The target is the HTH-type transcriptional repressor RspR from Spirochaetales: MKPGQFLSEQSVCEQLGLSRTPIREAFSKLANEMLVIIYPQVGTCVAPIRQELVQEARYTRWLLECGIIKKVVEQRTEEDVRWLQWSLDCQKDIVASGDSERFLEFDNEFHKKFFEISRMTLTRSLVQGLLVHFDRVRLLYLQDMDWNRTIREHTILLDAIKTYDAETAYKALDVHLGRVLTDMDILSKRYPQYFKA

The starting design is a 79-residue minibinder: MSKRHIAKILYLVAKKLGLLLVPDEEVQKEIARALMDAVKEGLKEAKEDPDMTNAEFHNRMWKALMKALAKKIKEYKAR

Computed backbone of the complex, before any changes:
């Protein structure tokens, strides 16, 4: 067990002014999502990134988003299109400013909007704990990603949604999410030390 | 592992902790922003101290994240 990787629960209780019970319940939920490991009577540490969970998360994201995108095209309102365009314009500004962490938040919200448009918000909520493992890796590699290519891919997808072109939207999303999978394979080989066997 | 990567890993754990402790979605967004600001400040401080070990940075970063979270929770409760 490595020193410096423990999370001080006492520091959390002291700083937040909360008793141990709600803090312990929160850490238990984090452990259930495999984000931390609780070692009884020793402490709590950040869980290592598990490649199999990352692969499962990205495959799940691919299945769900490609599965709903034609419904998104059919059900989108003009207000939904305006929101997506606003998000894309923000993404362009954020990339230009170099704020990679904020880009990830906007990218996640852009894709999450598809579930709202298709009325699949409960589904998105239920898989959030799995999808976070994909985000753990994305957060680590943000500065190594080609965000301008992502913006071009989002632009093609949004144009297809705007024009009610369900087949183009499907193909654009499939290519986009497929590229992300390839990039993740390359990055995991570059930084193998973050993964537990 | 670089200090930047340590900070990002801790940020995500702290953010999830905040989501579990505070149900209000607008406050959750404020928390996420405050936690990211704490990350940026912590990385700036580490850059100014080349002798800081990763273990020292981990502990200082976690404390800074908890301090930022505590501040937002206190502000929320005062509403």
């Amino acid at each position: 067990m490595k020193p410096g990787q423990f999370l001080s629960e006492q520091s959390v209780c002291e700083q937040l002014g909360l008793s141990r019970t709600p803090i312990r319940e929160a850490f238990s939920k984090l452990a259930n999502e495999m984000l931390v490991i609780i070692y009884p009577q020793v402490g709590t540490c950040v869980a290592p990134i598990r490649q199999e969970l990352v692969q499962e998360a990205r495959y799940t994201r691919w299945l769900l988003e490609c599965g709903i995108i034609k419904k998104v095209v059919e059900q989108r309102t003009e207000e939904d299109v305006r929101w997506l365009q606003w998000s894309l314009d923000c993404q362009k500004d954020i990339v230009a400013s170099g704020d990679s962490e904020r880009f990830l938040e906007f990218d996640n919200e852009f894709h999450k909007k598809f579930f709202e448009i298709s009325r699949m918000t409960l589904t998105r909520s239920l898989v959030q704990g799995l999808l976070v493992h994909f985000d753990r890796v994305r957060l680590l590699y943000l500065q190594d990603m080609d965000w301008n290519r992502t913006i071009r891919e989002h632009t093609i997808l949004l144009d297809a949604i705007k024009t009610y072109d369900a087949e183009t939207a499907y193909k654009a999303l499939d290519v986009h999410l497929g590229r992300v999978l390839t990039d993740m394979d390359i990055l995991s080989k570059r930084y193998p030390q973050y993964f537990k066997a | 592992m670089s200090k930047r990567h340590i900070a990002k890993i801790l940020y995500l754990v702290a953010k999830k902790l905040g989501l579990l402790l505070v149900p209000d979605e607008e406050v959750q967004k404020e928390i996420a922003r405050a936690l990211m600001d704490a990350v940026k400040e912590g990385l700036k401080e580490a850059k100014e101290d080349p002798d800081m070990t990763n273990a020292e940075f981990h502990n200082r970063m976690w404390k800074a994240l908890m301090k930022a979270l505590a501040k937002k929770i206190k502000e929320y409760k005062a509403r």

The site is mostly helical, with some strand and loop residues. Binder helix 1 runs along a largely hydrophobic stretch of the target that includes L30, L35, V46, L139 and L140, together with the charged E33, E101 and R136. Helix 2 lies near target D99, E101 and R102, while helix 3 covers target Q5, L7, V12, Q15 and L16. All structures and outcomes here are computed predictions, and none has been confirmed by experiment.

## Step 1: positions 13 and 40

The binder takes V to M at position 13 and K to H at position 40, and is predicted to bind worse than the starting design. V13 in helix 1 rests against target V46, and K40 in helix 2 forms a salt bridge with target D99. The variant cannot be placed reliably, so its contacts are unknown. The longer methionine may crowd the interface, and a mostly neutral histidine would probably lose the salt bridge, but the two effects cannot be separated. Neither replacement is kept.

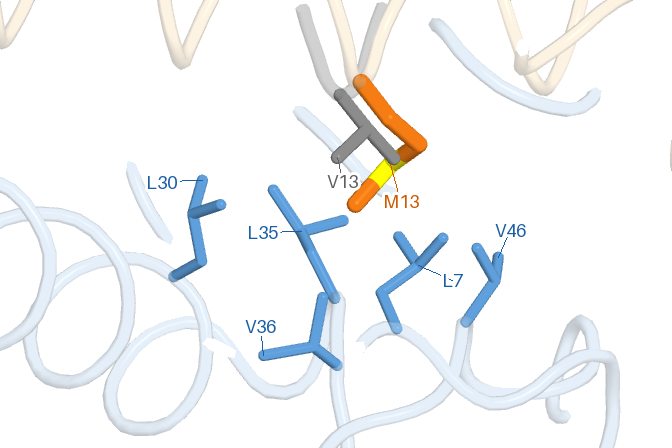
V to M at position 13, with the old side chain gray, the new one orange, and target L7, L30, L35, V36 and V46 blue. Here and below, any dashes link polar atoms that lie close in one sampled model; the description keeps to bonds found in a majority of the models.

## Step 2: position 12

With L to R at position 12, the modelled interaction gets far weaker. In the starting design, this helix 1 leucine sits among target L35, V132, R136 and L139. The arginine variant has no dependable binding mode, plausibly because it would bury a positive charge in a greasy patch beside the already positive target R136. Leucine stays.

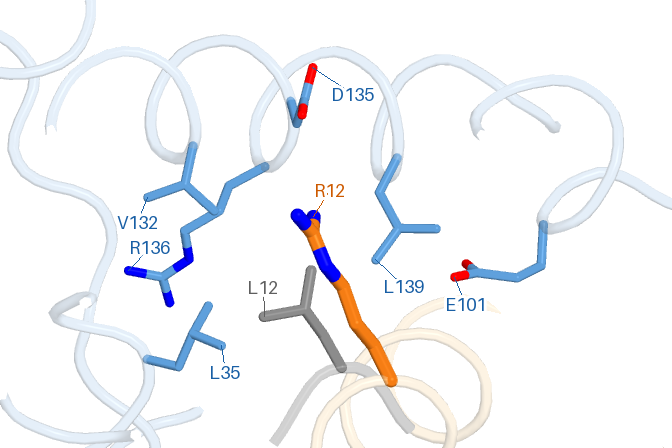
L to R at position 12, with target L35, V132, D135, R136 and L139.

## Step 3: position 9

The replacement I to Q at position 9 scores far above the starting design. The isoleucine, in helix 1, makes nonpolar contact with target V46 and L140. Glutamine instead hydrogen bonds to both the backbone and the side chain of target R136, which suggests that this spot rewards a polar partner for the arginine. Binder L21 loses contact with target I23, evidently a tolerable cost. This variant becomes the best design so far.

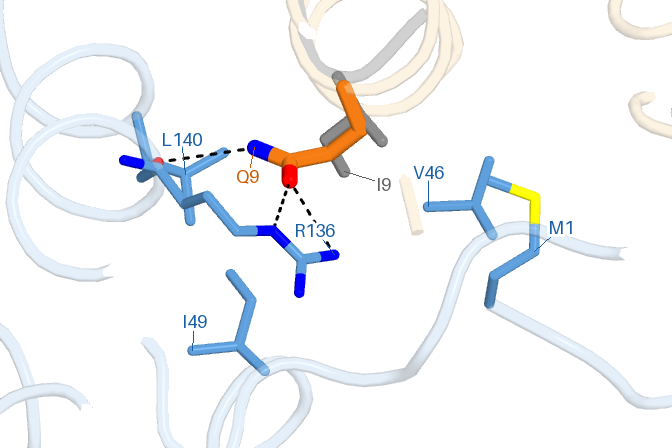
I to Q at position 9, with target V46, I49, R136 and L140.

## Step 4: position 70

Changing A to S at position 70 leaves predicted binding about level with the best design so far. The helix 3 alanine touches target L16. Serine preserves that contact, reaches target Q15 and hydrogen bonds to its backbone. The new bond may only repay the cost of taking the hydroxyl out of water. Alanine is retained.

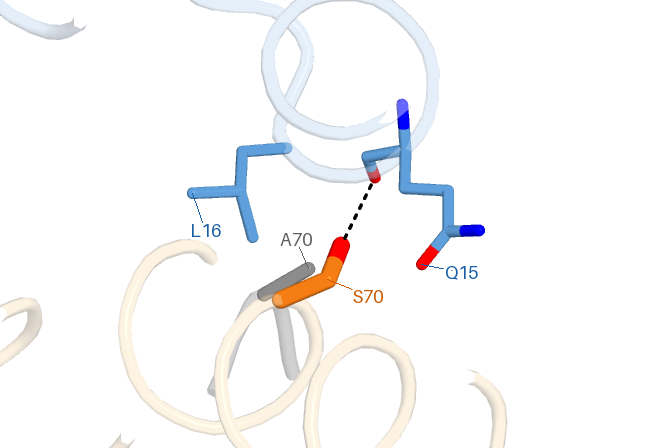
A to S at position 70, beside target Q15 and L16.

## Step 5: position 10

The variant with L to K at position 10 is predicted to bind far worse than the best design so far. Binder L10, in helix 1, only grazes target L7 and V46, and the lysine variant yields no trustworthy pose, so direct contacts do not explain the size of the loss. The leucine may help hold the binder's helices together, or lie where a charge is hard to accommodate. The replacement is dropped.

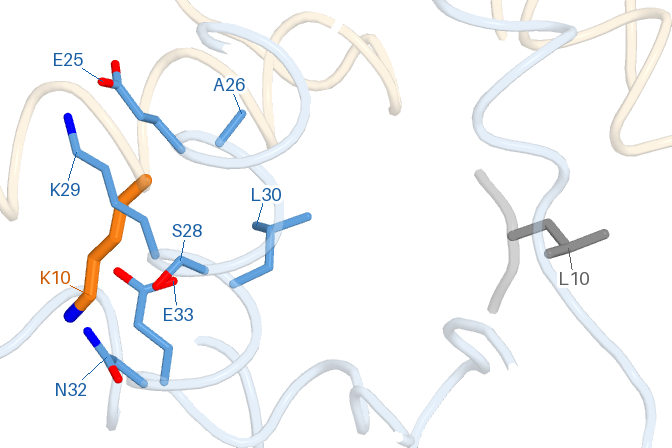
L to K at position 10, with the variant laid onto the earlier design's pose and target A26, K29, L30 and E33 drawn.

## Step 6: position 70

With A to V at position 70, the modelled interaction is essentially unchanged. Valine extends the alanine's contact with target L16 to V12 and Q15, and binder K74 gains a hydrogen bond to the target Q15 backbone. However, binder W62 loses target V12, binder M66 loses target Q15, and binder L21 shifts from target L18 to I23. The extra bulk seems to redistribute the packing without improving it, and it is not carried forward.

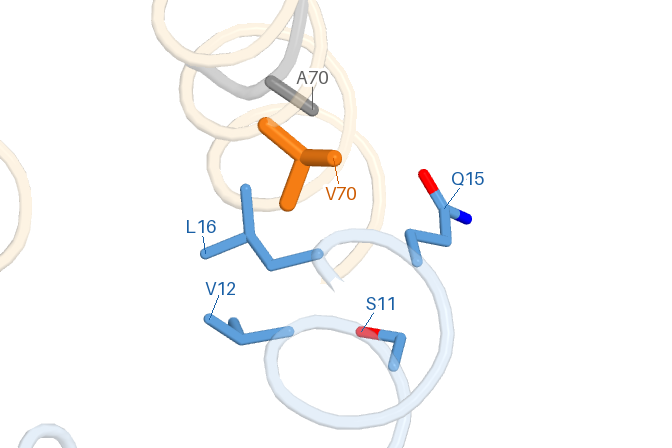
A to V at position 70, with target S11, V12, Q15 and L16.

## Step 7: position 9

The replacement Q to E at position 9 scores about the same as the best design so far. Glutamate exchanges the glutamine's hydrogen bonds to target R136 for a salt bridge with that residue, and also touches target V46. Meanwhile, binder H5 loses its hydrogen bond to target Y194, and binder V13 loses target V46. Either a neutral or an acidic partner appears to suit the arginine. Q9 remains in the binder.

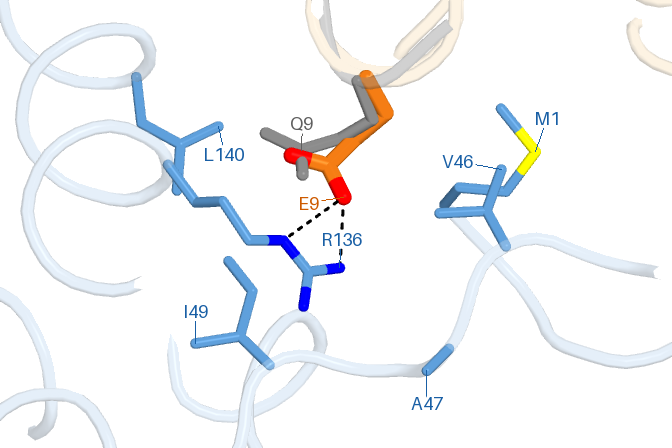
Q to E at position 9, with target V46, I49, R136 and L140.

## Step 8: position 5

Changing H to F at position 5 makes little difference to predicted binding. Near the start of helix 1, the histidine lies against target L140, Y191 and Y194 and hydrogen bonds to Y194. Phenylalanine cannot form that bond, but contacts target I49, L140 and Y194, so hydrophobic packing probably makes up for it. The binder keeps H5.

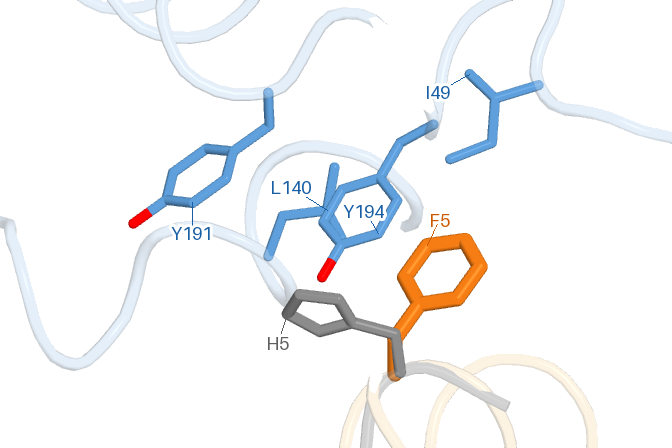
H to F at position 5, among target I49, L140, Y191 and Y194.

## Step 9: position 16

With K to R at position 16, the modelled interaction gets stronger. The helix 1 lysine forms a salt bridge with target E33 and lies along target L30 and L35. Arginine does all of this and also reaches target Q128 and G129, likely because its longer side chain ends in a broad, flat charged group. Elsewhere, binder Y11 gains a hydrogen bond and binder K15 a salt bridge to target E105, while binder L17 meets target V12. R16 joins Q9 in the best design so far.

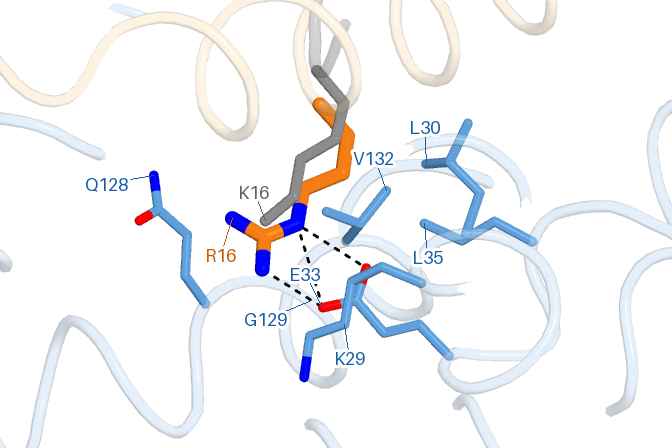
K to R at position 16, with target L30, E33, L35, Q128 and G129.

## Step 10: positions 16 and 25

Together, R to F at position 16 and E to I at position 25 score far below the best design so far. Phenylalanine covers the same target residues as arginine, but sits against target E33 with no salt bridge. In helix 2, binder E25 lies near the like-charged target E116, whereas isoleucine makes no lasting contact. Binder L12 gains contact with target V132. Leaving target E33 without a countercharge is a plausible cause of the loss, although an effect of position 25 cannot be excluded. Both replacements are discarded.

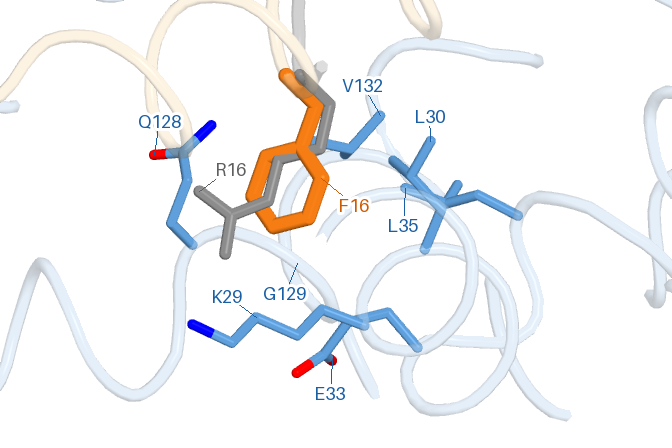
R to F at position 16, with target L30, E33, L35, Q128 and G129.

## Step 11: positions 16 and 17

The variant carrying R to K at position 16 and L to I at position 17 is predicted to bind worse. Lysine holds on to target E33 and L30 but gives up L35, Q128 and G129. The neighbouring isoleucine keeps the leucine's contacts with target F27 and L30 but not V12. Binder Y11 and K15 release target E105, which pairs with binder R33 instead, and binder L12 loses target D135. The result agrees with the preference for arginine in step 9, though the branched isoleucine may also contribute. The binder retains R16 and L17.

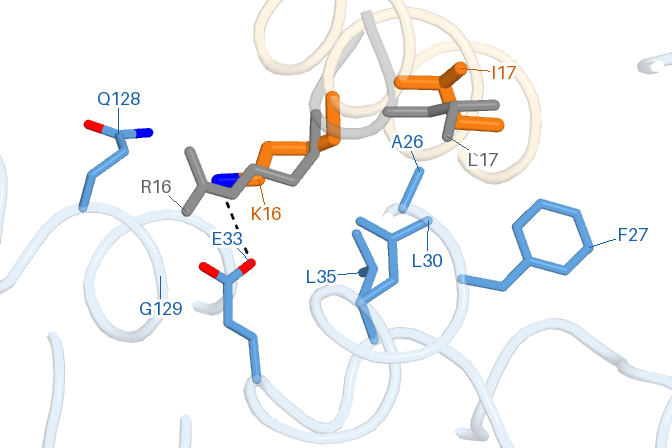
R to K at position 16 and L to I at position 17, with target F27, L30, E33, L35, Q128 and G129.

## Step 12: positions 8 and 19

The pair K to Y at position 8 and L to E at position 19, both in helix 1, scores above the best design so far. The lysine forms a salt bridge with target E101, touches target L139 and hydrogen bonds to its backbone. Tyrosine hydrogen bonds to target E101 and lies against E101, L139 and L142, its hydroxyl and ring suiting this mixed polar and greasy surface. Position 19 only brushes target Q128 as either residue.

Elsewhere, binder L12 gains target V132 and binder K29 forms a salt bridge with target E109, while binder K15 and L17 lose target E105 and V12, respectively. The contacts point toward the tyrosine, but neither replacement is tested alone. Both are carried forward.

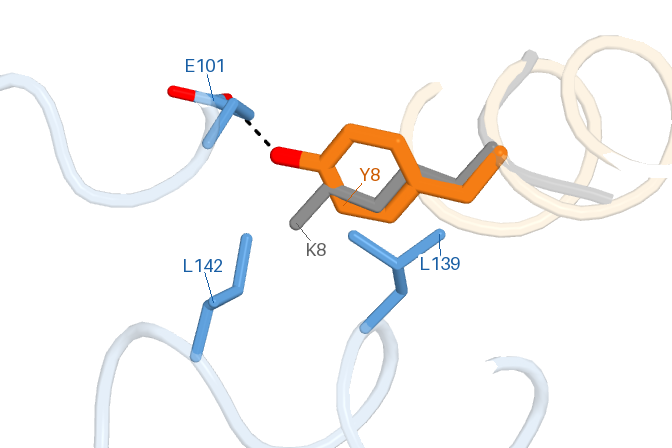
K to Y at position 8, with target E101, L139 and L142.

## Step 13: positions 58 and 70

With H to F at position 58 and A to G at position 70, predicted binding holds roughly steady. Both lie in helix 3. Phenylalanine adds target L7 to the histidine's contact with target Q5, while glycine gives up most of the alanine's contact with target L16. A small gain and a small loss may cancel, or neither may matter much. The pair is not kept.

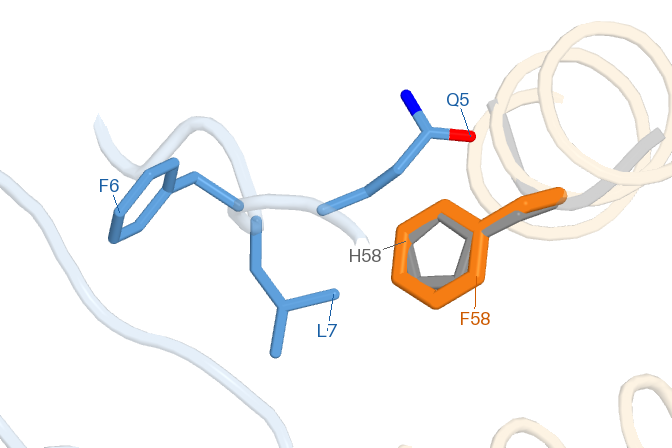
H to F at position 58, beside target Q5, F6 and L7.

## Step 14: positions 59 and 63

The replacements N to D at position 59 and K to H at position 63 score on a par with the best design so far. In helix 3, aspartate hydrogen bonds to target Q5 as asparagine does. The lysine only skims target Q15, and histidine likewise skims target S11 and Q15. The backbone of binder A55 gains a hydrogen bond to target Q5, while binder Y8 and I73 lose target L142 and L16, respectively. These exchanges appear to add little overall, and neither replacement is adopted.

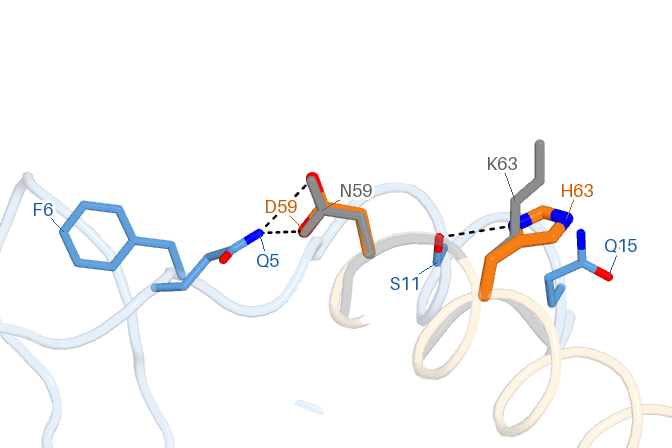
N to D at position 59 and K to H at position 63, with target Q5, F6, S11 and Q15.

## Step 15: position 55

Changing A to D at position 55 leaves the modelled interaction about as strong as before. Either side chain at this helix 3 position scarcely reaches target Q5, so the new charge probably stays in solvent. Binder H5 gains a hydrogen bond to the backbone of target L140, and binder L21 loses target I23. Alanine stays.

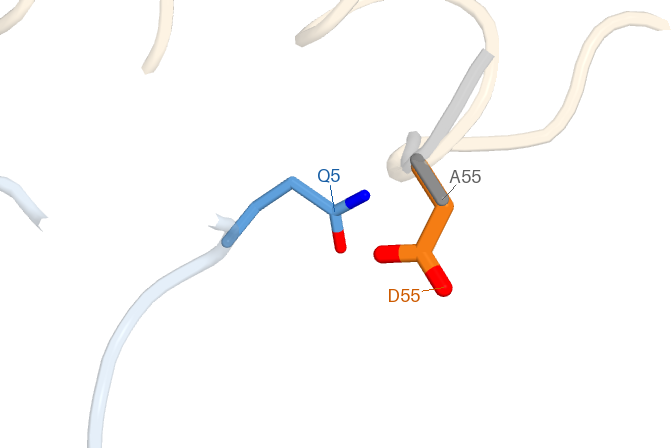
A to D at position 55, near target Q5.

## The resulting design and the target's preferences

The best design overall comes from step 12 and is predicted to bind far better than the start. It carries K to Y at position 8, I to Q at position 9, K to R at position 16 and L to E at position 19.

Its sequence is: MSKRHIAYQLYLVAKRLGELLVPDEEVQKEIARALMDAVKEGLKEAKEDPDMTNAEFHNRMWKALMKALAKKIKEYKAR

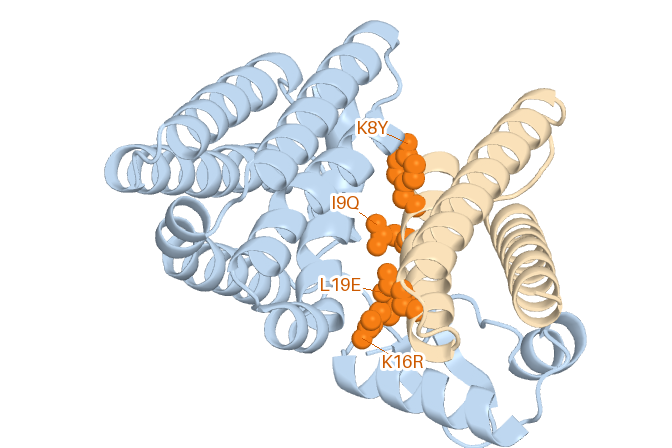
The whole final complex, with the target pale blue, the binder pale orange and the side chains that differ from the start as orange spheres.

The predictions favor a binder anchored by helix 1, with hydrophobic side chains on the target's greasy surface and matched partners for the charges within it. Position 9 does best with glutamine or glutamate facing target R136, position 12 with leucine against target V132 and L139, and position 16 with arginine spanning target E33, Q128 and G129. Tyrosine at position 8 appears to suit target E101 and L139, though its support comes only in combination with binder E19. Position 5 accepts either histidine or phenylalanine.

Binder L17, L20 and L21 continue the hydrophobic face, and W62, M66, L69 and I73 in helix 3 cover target L7, V12 and L16. The replacements tried at binder positions 55, 58, 59, 63 and 70 make little predicted difference, even when they add contacts. The predictions disfavor a positive charge in place of binder L10 or L12, and any of the tested departures from R16. They also disfavor methionine at position 13 combined with histidine at position 40, so a compact valine against target V46 and a lysine facing target D99 remain the safer choices.